# Side-chain swaps in a minibinder against ribosomal protein L30e

The starting design is a helical minibinder of 83 residues, modelled with its second and third helices and the loop between them lying against the archaeal 50S ribosomal protein L30e.

Target sequence: MVDVGRVLKTTLRDGKVVIGLKKVRNAINEGSAKMVVIARNCPQREKLQKAISDKGVSCYEYPGTGVDLGYICGKPFSISTFAVIDAGGTDILKLAKKKII

Starting binder sequence: GDEEEKRSVRRFLREVERLRRRGASPREVFRVLRRYGGEFAALVATEDDPLVVTAEMAAFALIAGDERAYHRFARRARRMLRQ

Co-folded model of the target and the binder:
Amino acid sequence: MVDVGRVLKTTLRDGKVVIGLKKVRNAINEGSAKMVVIARNCPQREKLQKAISDKGVSCYEYPGTGVDLGYICGKPFSISTFAVIDAGGTDILKLAKKKII
Amino acid sequence: GDEEEKRSVRRFLREVERLRRRGASPREVFRVLRRYGGEFAALVATEDDPLVVTAEMAAFALIAGDERAYHRFARRARRMLRQ
């Protein structure tokens, strides 16, 4: 079983991520994003999800708000979305519950 | 807009300062932060907006019991509001 909070925090510490809607969209468009994490109340959520889908990037929809996501990641600010560029040896890519079947 | 964002941040900072003066629990501060975080998410064009991030850092510092950091970030956010 994956401890979501620990995996998120460790990835931000040991991996390479970009935080924020603008930087995430850029990483998707550049092809550098391996996965995107989206908080429940992320601004322009539908537009971002379309970009993720169009580029075939993995997505994890975090069930809490941006404030909750920032807190669980150990950051003193909200995080509406971040993109994983390099998982840094963590299991974060396993959070993307992709296609069943 | 910028003015609606500034108005929201002013309200937030006033409410957090009231909570600090009353000795409110971290749980109470977090509840206020979560409420305003939803409002901020709807108002900003980018979520790395320096004013909103600095204001949120003040509240997170208070939740952590770091009063020196709280005052530093709150003062910084208030300076931004005057610009």
């Amino acid at each position: 079983m994956v401890d979501v909070g620990r995996v998120l925090k460790t990835t931000l510490r040991d991996g390479k991520v970009v935080i924020g809607l603008k930087k995430v969209r850029n990483a998707i468009n550049e092809g550098s994003a391996k996965m995107v994490v989206i908080a429940r109340n992320c601004p322009q959520r539908e537009k971002l999800q379309k970009a993720i889908s169009d580029k075939g990037v993995s997505c994890y929809e975090y069930p809490g708000t941006g404030v909750d996501l920032g807190y669980i990641c150990g950051k003193p600010f909200s995080i509406s979305t971040f993109a994983v560029i390099d998982a840094g040896g963590t299991d974060i890519l396993k959070l993307a519950k992709k296609k069943i079947i | 807009g910028d003015e609606e964002e500034k108005r929201s941040v002013r309200r937030f900072l006033r409410e957090v300062e009231r909570l600090r003066r009353r000795g409110a629990s971290p749980r109470e501060v977090f509840r206020v932060l979560r409420r305003y975080g939803g409002e901020f998410a709807a108002l900003v064009a980018t979520e790395d907006d320096p004013l909103v991030v600095t204001a949120e850092m003040a509240a997170f510092a208070l939740i952590a019991g770091d009063e020196r950091a709280y005052h530093r970030f709150a003062r910084r956010a208030r300076r931004m509001l005057r610009q």

On binder helix 2, F30 rests against V67 and Y71 in a target helix, L33 also meets target V67, and R34 forms a salt bridge with target D68. From the binder's connecting loop, E47 lies against target G20 and S80 and hydrogen bonds to both the backbone and the side chain of that serine.

Binder helix 3 covers a target loop. Its V53 meets target F77, M57 meets target P76, and F60 sits against target Y71, P76 and F77. Beside these nonpolar contacts, binder E56 hydrogen bonds to the backbone and side chain of target S78.

All structures and outcomes here are computed predictions, and none has been tested experimentally.

## Trial 1: F60W

Swapping binder F60 for tryptophan is predicted to be severely damaging. The phenylalanine on helix 3 fits against target Y71, P76 and F77, whereas the tryptophan variant cannot be placed on the target with confidence. Both side chains are aromatic, so the likely problem is that the larger indole does not suit the shape of this patch. The starting design remains the best design so far.

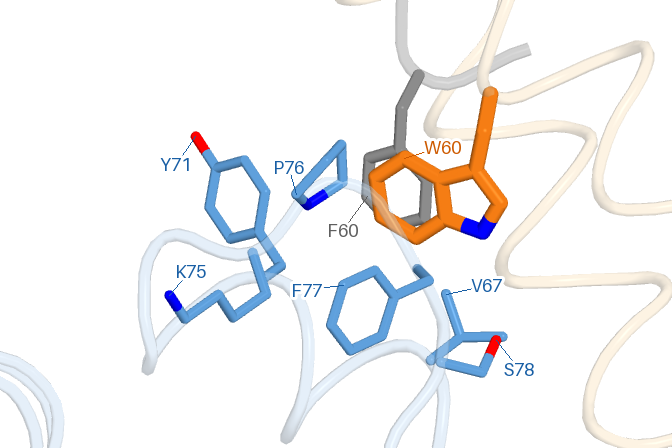
Binder F60W near target Y71, P76 and F77, with the old side chain in gray, the new one in orange and target residues in blue. The close-ups each come from a single predicted structure, whose polar contacts are dashed; some don't hold up in repeat predictions, and the text doesn't count them.

## Trial 2: E56Q and F60W

Together, E56Q and F60W are also predicted to be severely damaging. Glutamine removes the charge from the helix 3 residue that hydrogen bonds to target S78, while tryptophan enlarges the ring next to target P76. No reliable binding pose emerges. Since F60W has that effect alone, the trial says little about glutamine, and neither swap is kept.

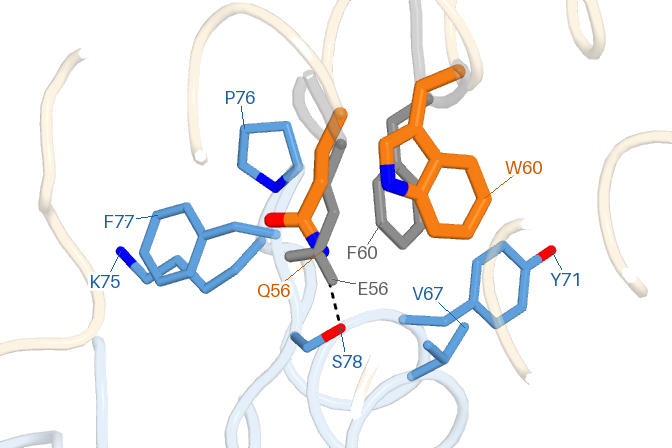
Binder E56Q and F60W with target Y71, P76, F77 and S78.

## Trial 3: F40W and T54I

The pair F40W and T54I is predicted to be advantageous. Neither binder position 40, on helix 2, nor position 54, on helix 3, keeps a steady contact with the target before or after, so the contacts do not explain the gain. Larger nonpolar side chains might improve the binder's own packing, but neither swap can be credited separately. Both are carried forward in the new best design so far.

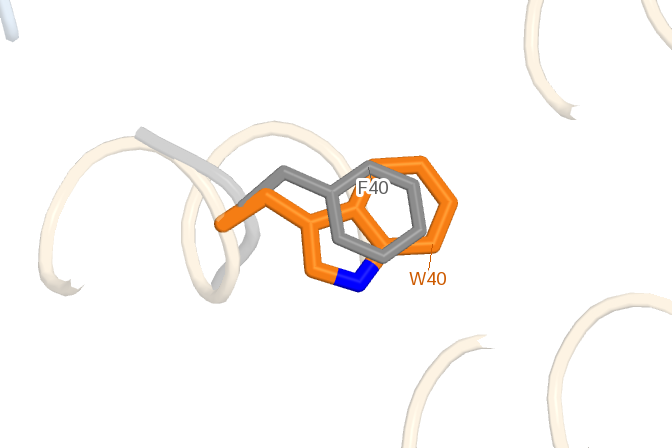
Binder F40W, with no target residue near enough to be drawn.

## Trial 4: E47V and D48G

Changing the binder loop with E47V and D48G is predicted to be damaging. E47 lies against target G20 and hydrogen bonds to target S80, while valine, shorter and without polar side-chain atoms, only grazes target P43. Glycine gives up the faint contact that binder D48 has with target K22.

The lost hydrogen bonds are a plausible cause, although glycine could also make the loop more flexible. Both swaps are dropped.

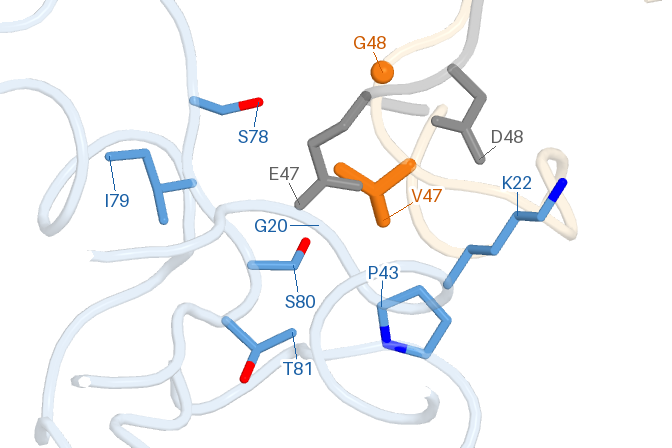
Binder E47V and D48G with target G20, K22, P43 and S80.

## Trial 5: F30N and E47T

The prediction for F30N with E47T is that they are highly damaging. On binder helix 2, a small polar amide replaces the ring that covers target V67 and Y71. In the binder loop, threonine is probably too short to reproduce the glutamate's hydrogen bonds to target S80. The variant's placement is uncertain, and with separate parts of the interface altered at once, the loss cannot be assigned to either swap. Neither is kept.

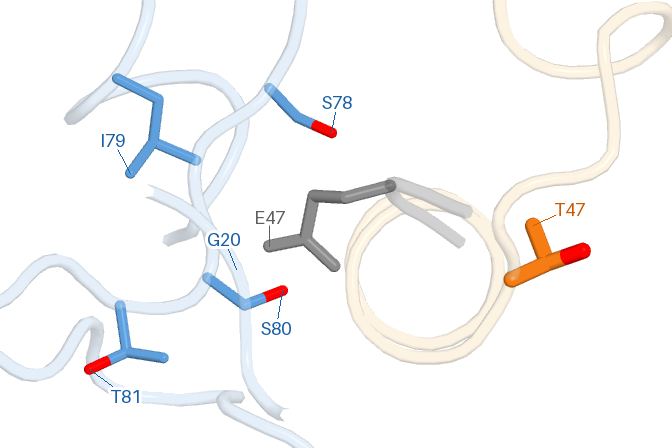
Binder E47T near target G20, S80 and T81, with the variant laid onto the earlier design's pose.

## Trial 6: E56L

On its own, E56L is predicted to be severely damaging. In the best design so far, this helix 3 glutamate sits against target S78 and hydrogen bonds to its backbone and hydroxyl. With leucine, the binder has no dependable position on the target. Leucine is generally comfortable in a helix, so the likelier fault is that its hydrocarbon side chain offers the serine's polar groups no partner. Binder E56 stays.

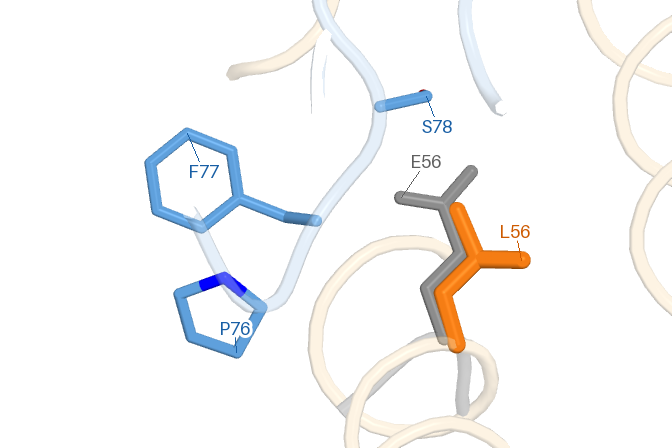
Binder E56L beside target P76, F77 and S78, with the variant superimposed on the earlier design's pose.

## Trial 7: A41S

A41S, on binder helix 2, is predicted to be damaging. Alanine and serine both just brush target N41 and P43, and the variant even adds a contact between binder A45 and target L21. These contacts do not account for the decline. One possibility is that serine supports the helix less well than alanine does. The swap is discarded.

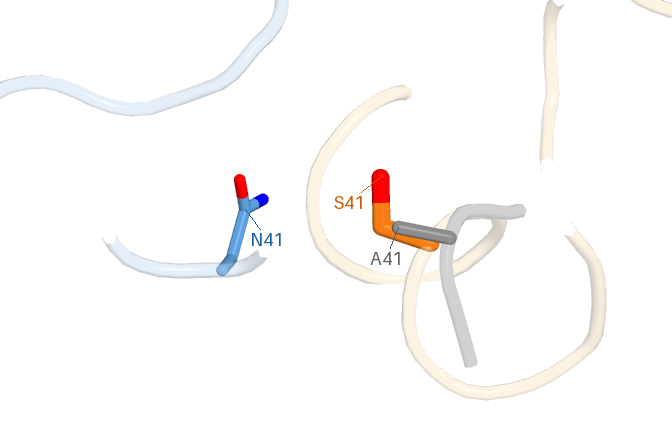
Binder A41S next to target N41.

## Trial 8: V44F

Placing phenylalanine in the binder loop, as V44F, is predicted to be damaging. Valine makes glancing contact with target P43 and Q44, but the larger ring holds no steady contact with the target at all. Extra hydrophobic surface is useful only when it has something to lie against, and the ring seems to find nothing suitable here. The best design so far is unchanged.

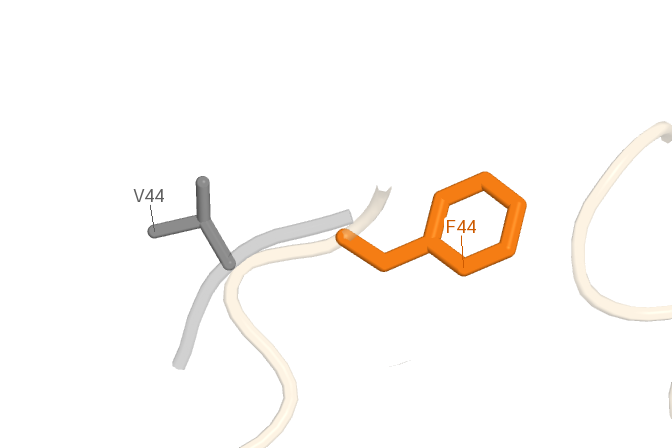
Binder V44F, with the old binder laid onto the new pose and no target residue close enough to show.

## Trial 9: A41W and E47N

Combining A41W with E47N is predicted to be highly damaging. Binder A41 lies at the fringe of target N41 and P43, where tryptophan may be too bulky. Asparagine is shorter than binder E47 and uncharged, so it may fail to hold target S80. The variant settles into no trustworthy pose, which leaves either explanation, or both, possible. Neither swap goes forward.

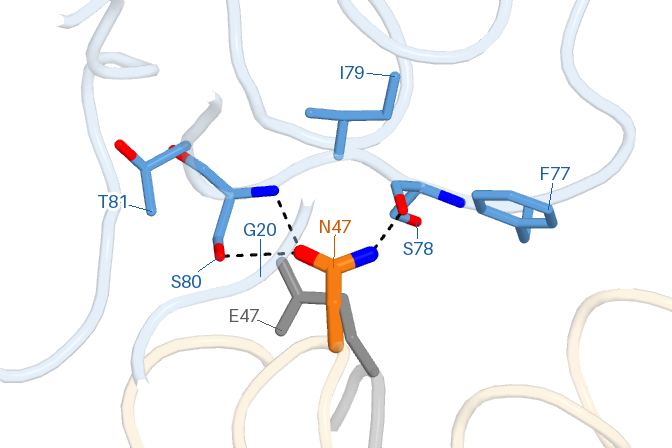
Binder E47N with target G20, I79, S80 and T81.

## Trial 10: F30L and W40F

F30L and W40F, both on binder helix 2, are jointly predicted to be severely damaging. Where F30 spans target V67 and Y71, leucine only skims the valine and loses the tyrosine. This suggests that a broad aromatic face suits the target helix better than a branched aliphatic group.

W40F has no steady target contact either way, but it undoes part of the pair adopted in trial 3 and may share responsibility. The binder keeps F30 and W40.

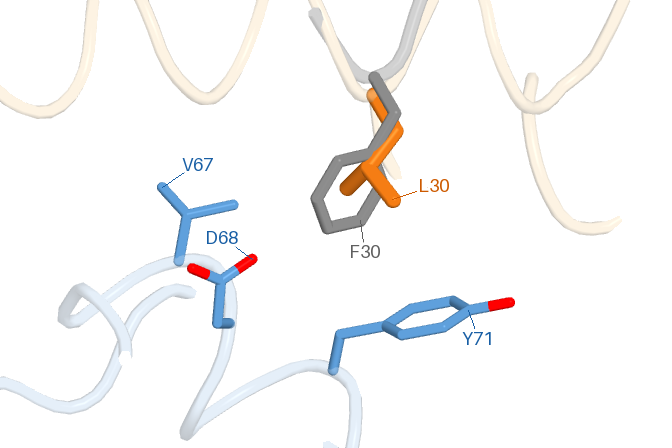
Binder F30L facing target V67, D68 and Y71.

## Trial 11: I63V

Trimming a helix 3 side chain with I63V is predicted to be damaging. Neither isoleucine nor valine at this binder position stays in contact with the target, so the interface offers no direct explanation. The extra carbon of isoleucine may help the binder's own packing. I63 is retained.

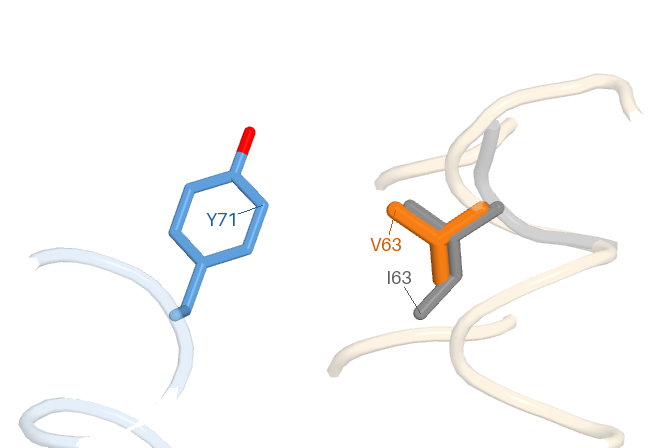
Binder I63V with target Y71.

## Trial 12: V44E

The loop swap V44E is predicted to be advantageous. Binder V44 only brushes target P43 and Q44, whereas glutamate lies against both and hydrogen bonds to the glutamine. Nearby, binder T46 gains a contact with target P43.

The flexible stem of glutamate can follow a proline ring while its carboxylate accepts a hydrogen bond from an amide. Set beside the phenylalanine of trial 8, this suggests that the site rewards reach with a polar tip more than bulk. V44E joins F40W and T54I in the best design so far.

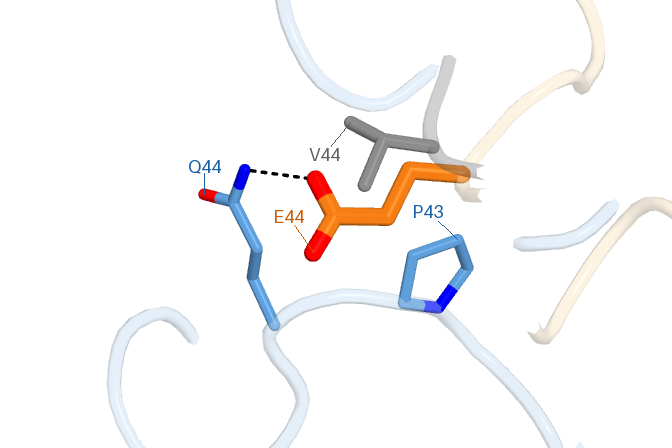
Binder V44E beside target P43 and Q44.

## Trial 13: R34K

R34K is predicted to be tolerated, leaving the design about level with the best design so far. Lysine on binder helix 2 preserves the arginine's salt bridge to target D68 and also lies against target V67 and D68. The shared positive charge appears to be what matters, since the added contacts bring no clear benefit. The design continues with R34.

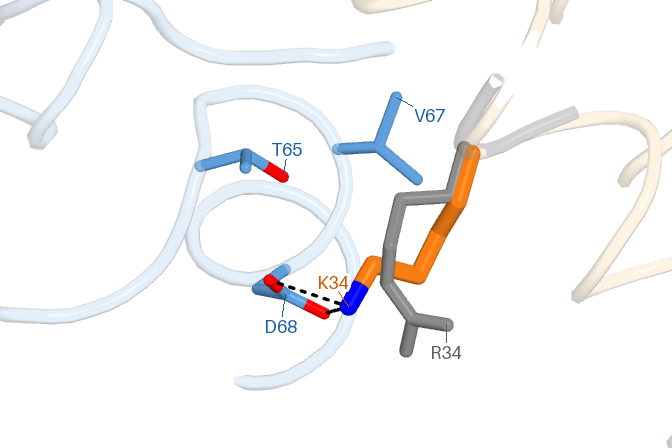
Binder R34K with target T65, V67 and D68.

## Trial 14: G37Y

Introducing tyrosine on binder helix 2, as G37Y, is predicted to be severely damaging. Glycine scarcely reaches target N41 and V67, while tyrosine presses against target N41, G66, V67 and S78. Binder R34 gains contact with target V67 and binder A41 with target P43, but binder E44 no longer rests on that proline.

A large ring where the helix passes close to the target may act as a wedge and shift the neighbouring interactions. More contact evidently need not mean a better predicted fit, and binder G37 stays.

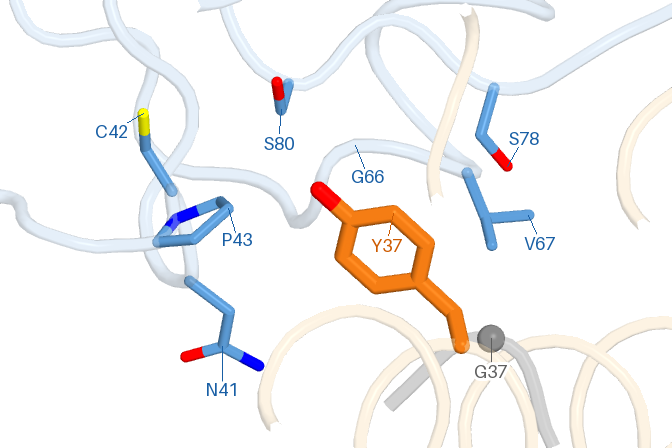
Binder G37Y among target N41, G66, V67 and S78.

## Trial 15: M57L

M57L, on binder helix 3, is predicted to be damaging. Both side chains rest on target P76, and binder E56 picks up a contact with target F77, so no lost interaction explains the result. Unbranched methionine may adapt to the proline more easily than leucine can. The swap is not adopted.

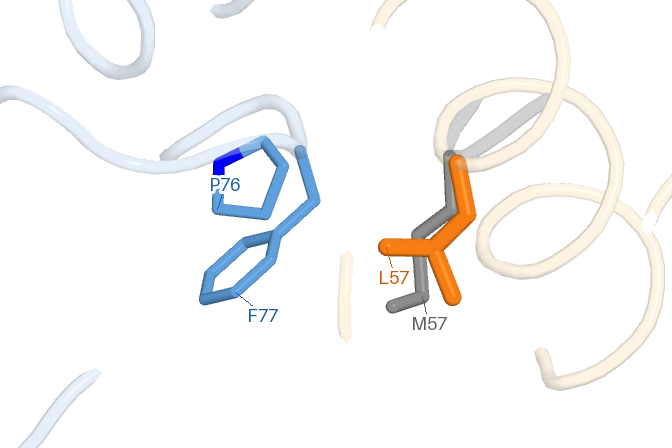
Binder M57L near target P76 and F77.

## Trial 16: E56S

Shortening binder E56 to serine is predicted to be damaging. The glutamate's hydrogen bonds and close fit to target S78 disappear, leaving only a light touch on target P76. Serine can form hydrogen bonds but probably cannot span the gap from helix 3. Together with the larger loss for leucine in trial 6, this points to a need for both length and polarity, and E56 is kept.

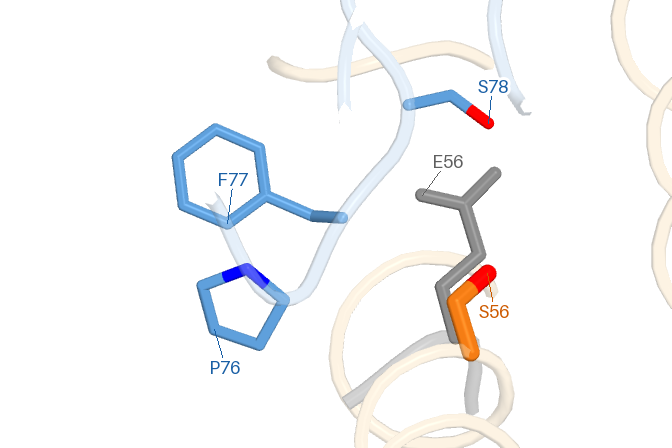
Binder E56S with target P76, F77 and S78.

## The final design: F40W, T54I and V44E

The best design overall comes from trial 12. Relative to the starting design, its swaps F40W, T54I and V44E are together predicted to be strongly advantageous, and its interface is modelled with confidence. The starting contacts described above persist. Binder E44 engages target P43 and Q44, binder T46 meets target P43, and binder E47 also lies against target I79 and hydrogen bonds to the backbone of target T81.

Final binder sequence: GDEEEKRSVRRFLREVERLRRRGASPREVFRVLRRYGGEWAALEATEDDPLVVIAEMAAFALIAGDERAYHRFARRARRMLRQ

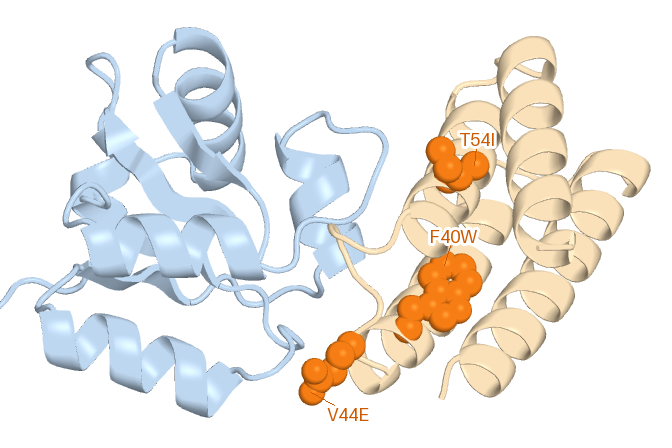
The whole final complex, with the target in pale blue, the binder in pale orange and side chains that differ from the start as orange spheres.

## What this target wants from a binder

The predictions favor nonpolar cover for target V67, Y71, P76 and F77, supplied by binder F30, L33, M57 and F60. Shape seems to matter within that patch: phenylalanine is strongly preferred to tryptophan at binder position 60, and methionine fares better than leucine at 57. A ring at position 30 also looks useful, although it is changed only alongside other swaps. Opposite target D68, arginine and lysine serve about equally at binder position 34.

For the polar groups of the target's loops, the predictions favor long hydrogen-bond acceptors: binder E56 for target S78, binder E44 for target Q44, and binder E47 for target S80 and T81. Single swaps support the first two, while the case for E47 rests on paired swaps and its modelled contacts.

Away from the contact surface, they favor keeping binder W40 and I54 as a pair, along with I63. They argue against shortening the interface glutamates or making them nonpolar, against serine in place of binder A41, and against bulky rings at binder positions 37 and 44.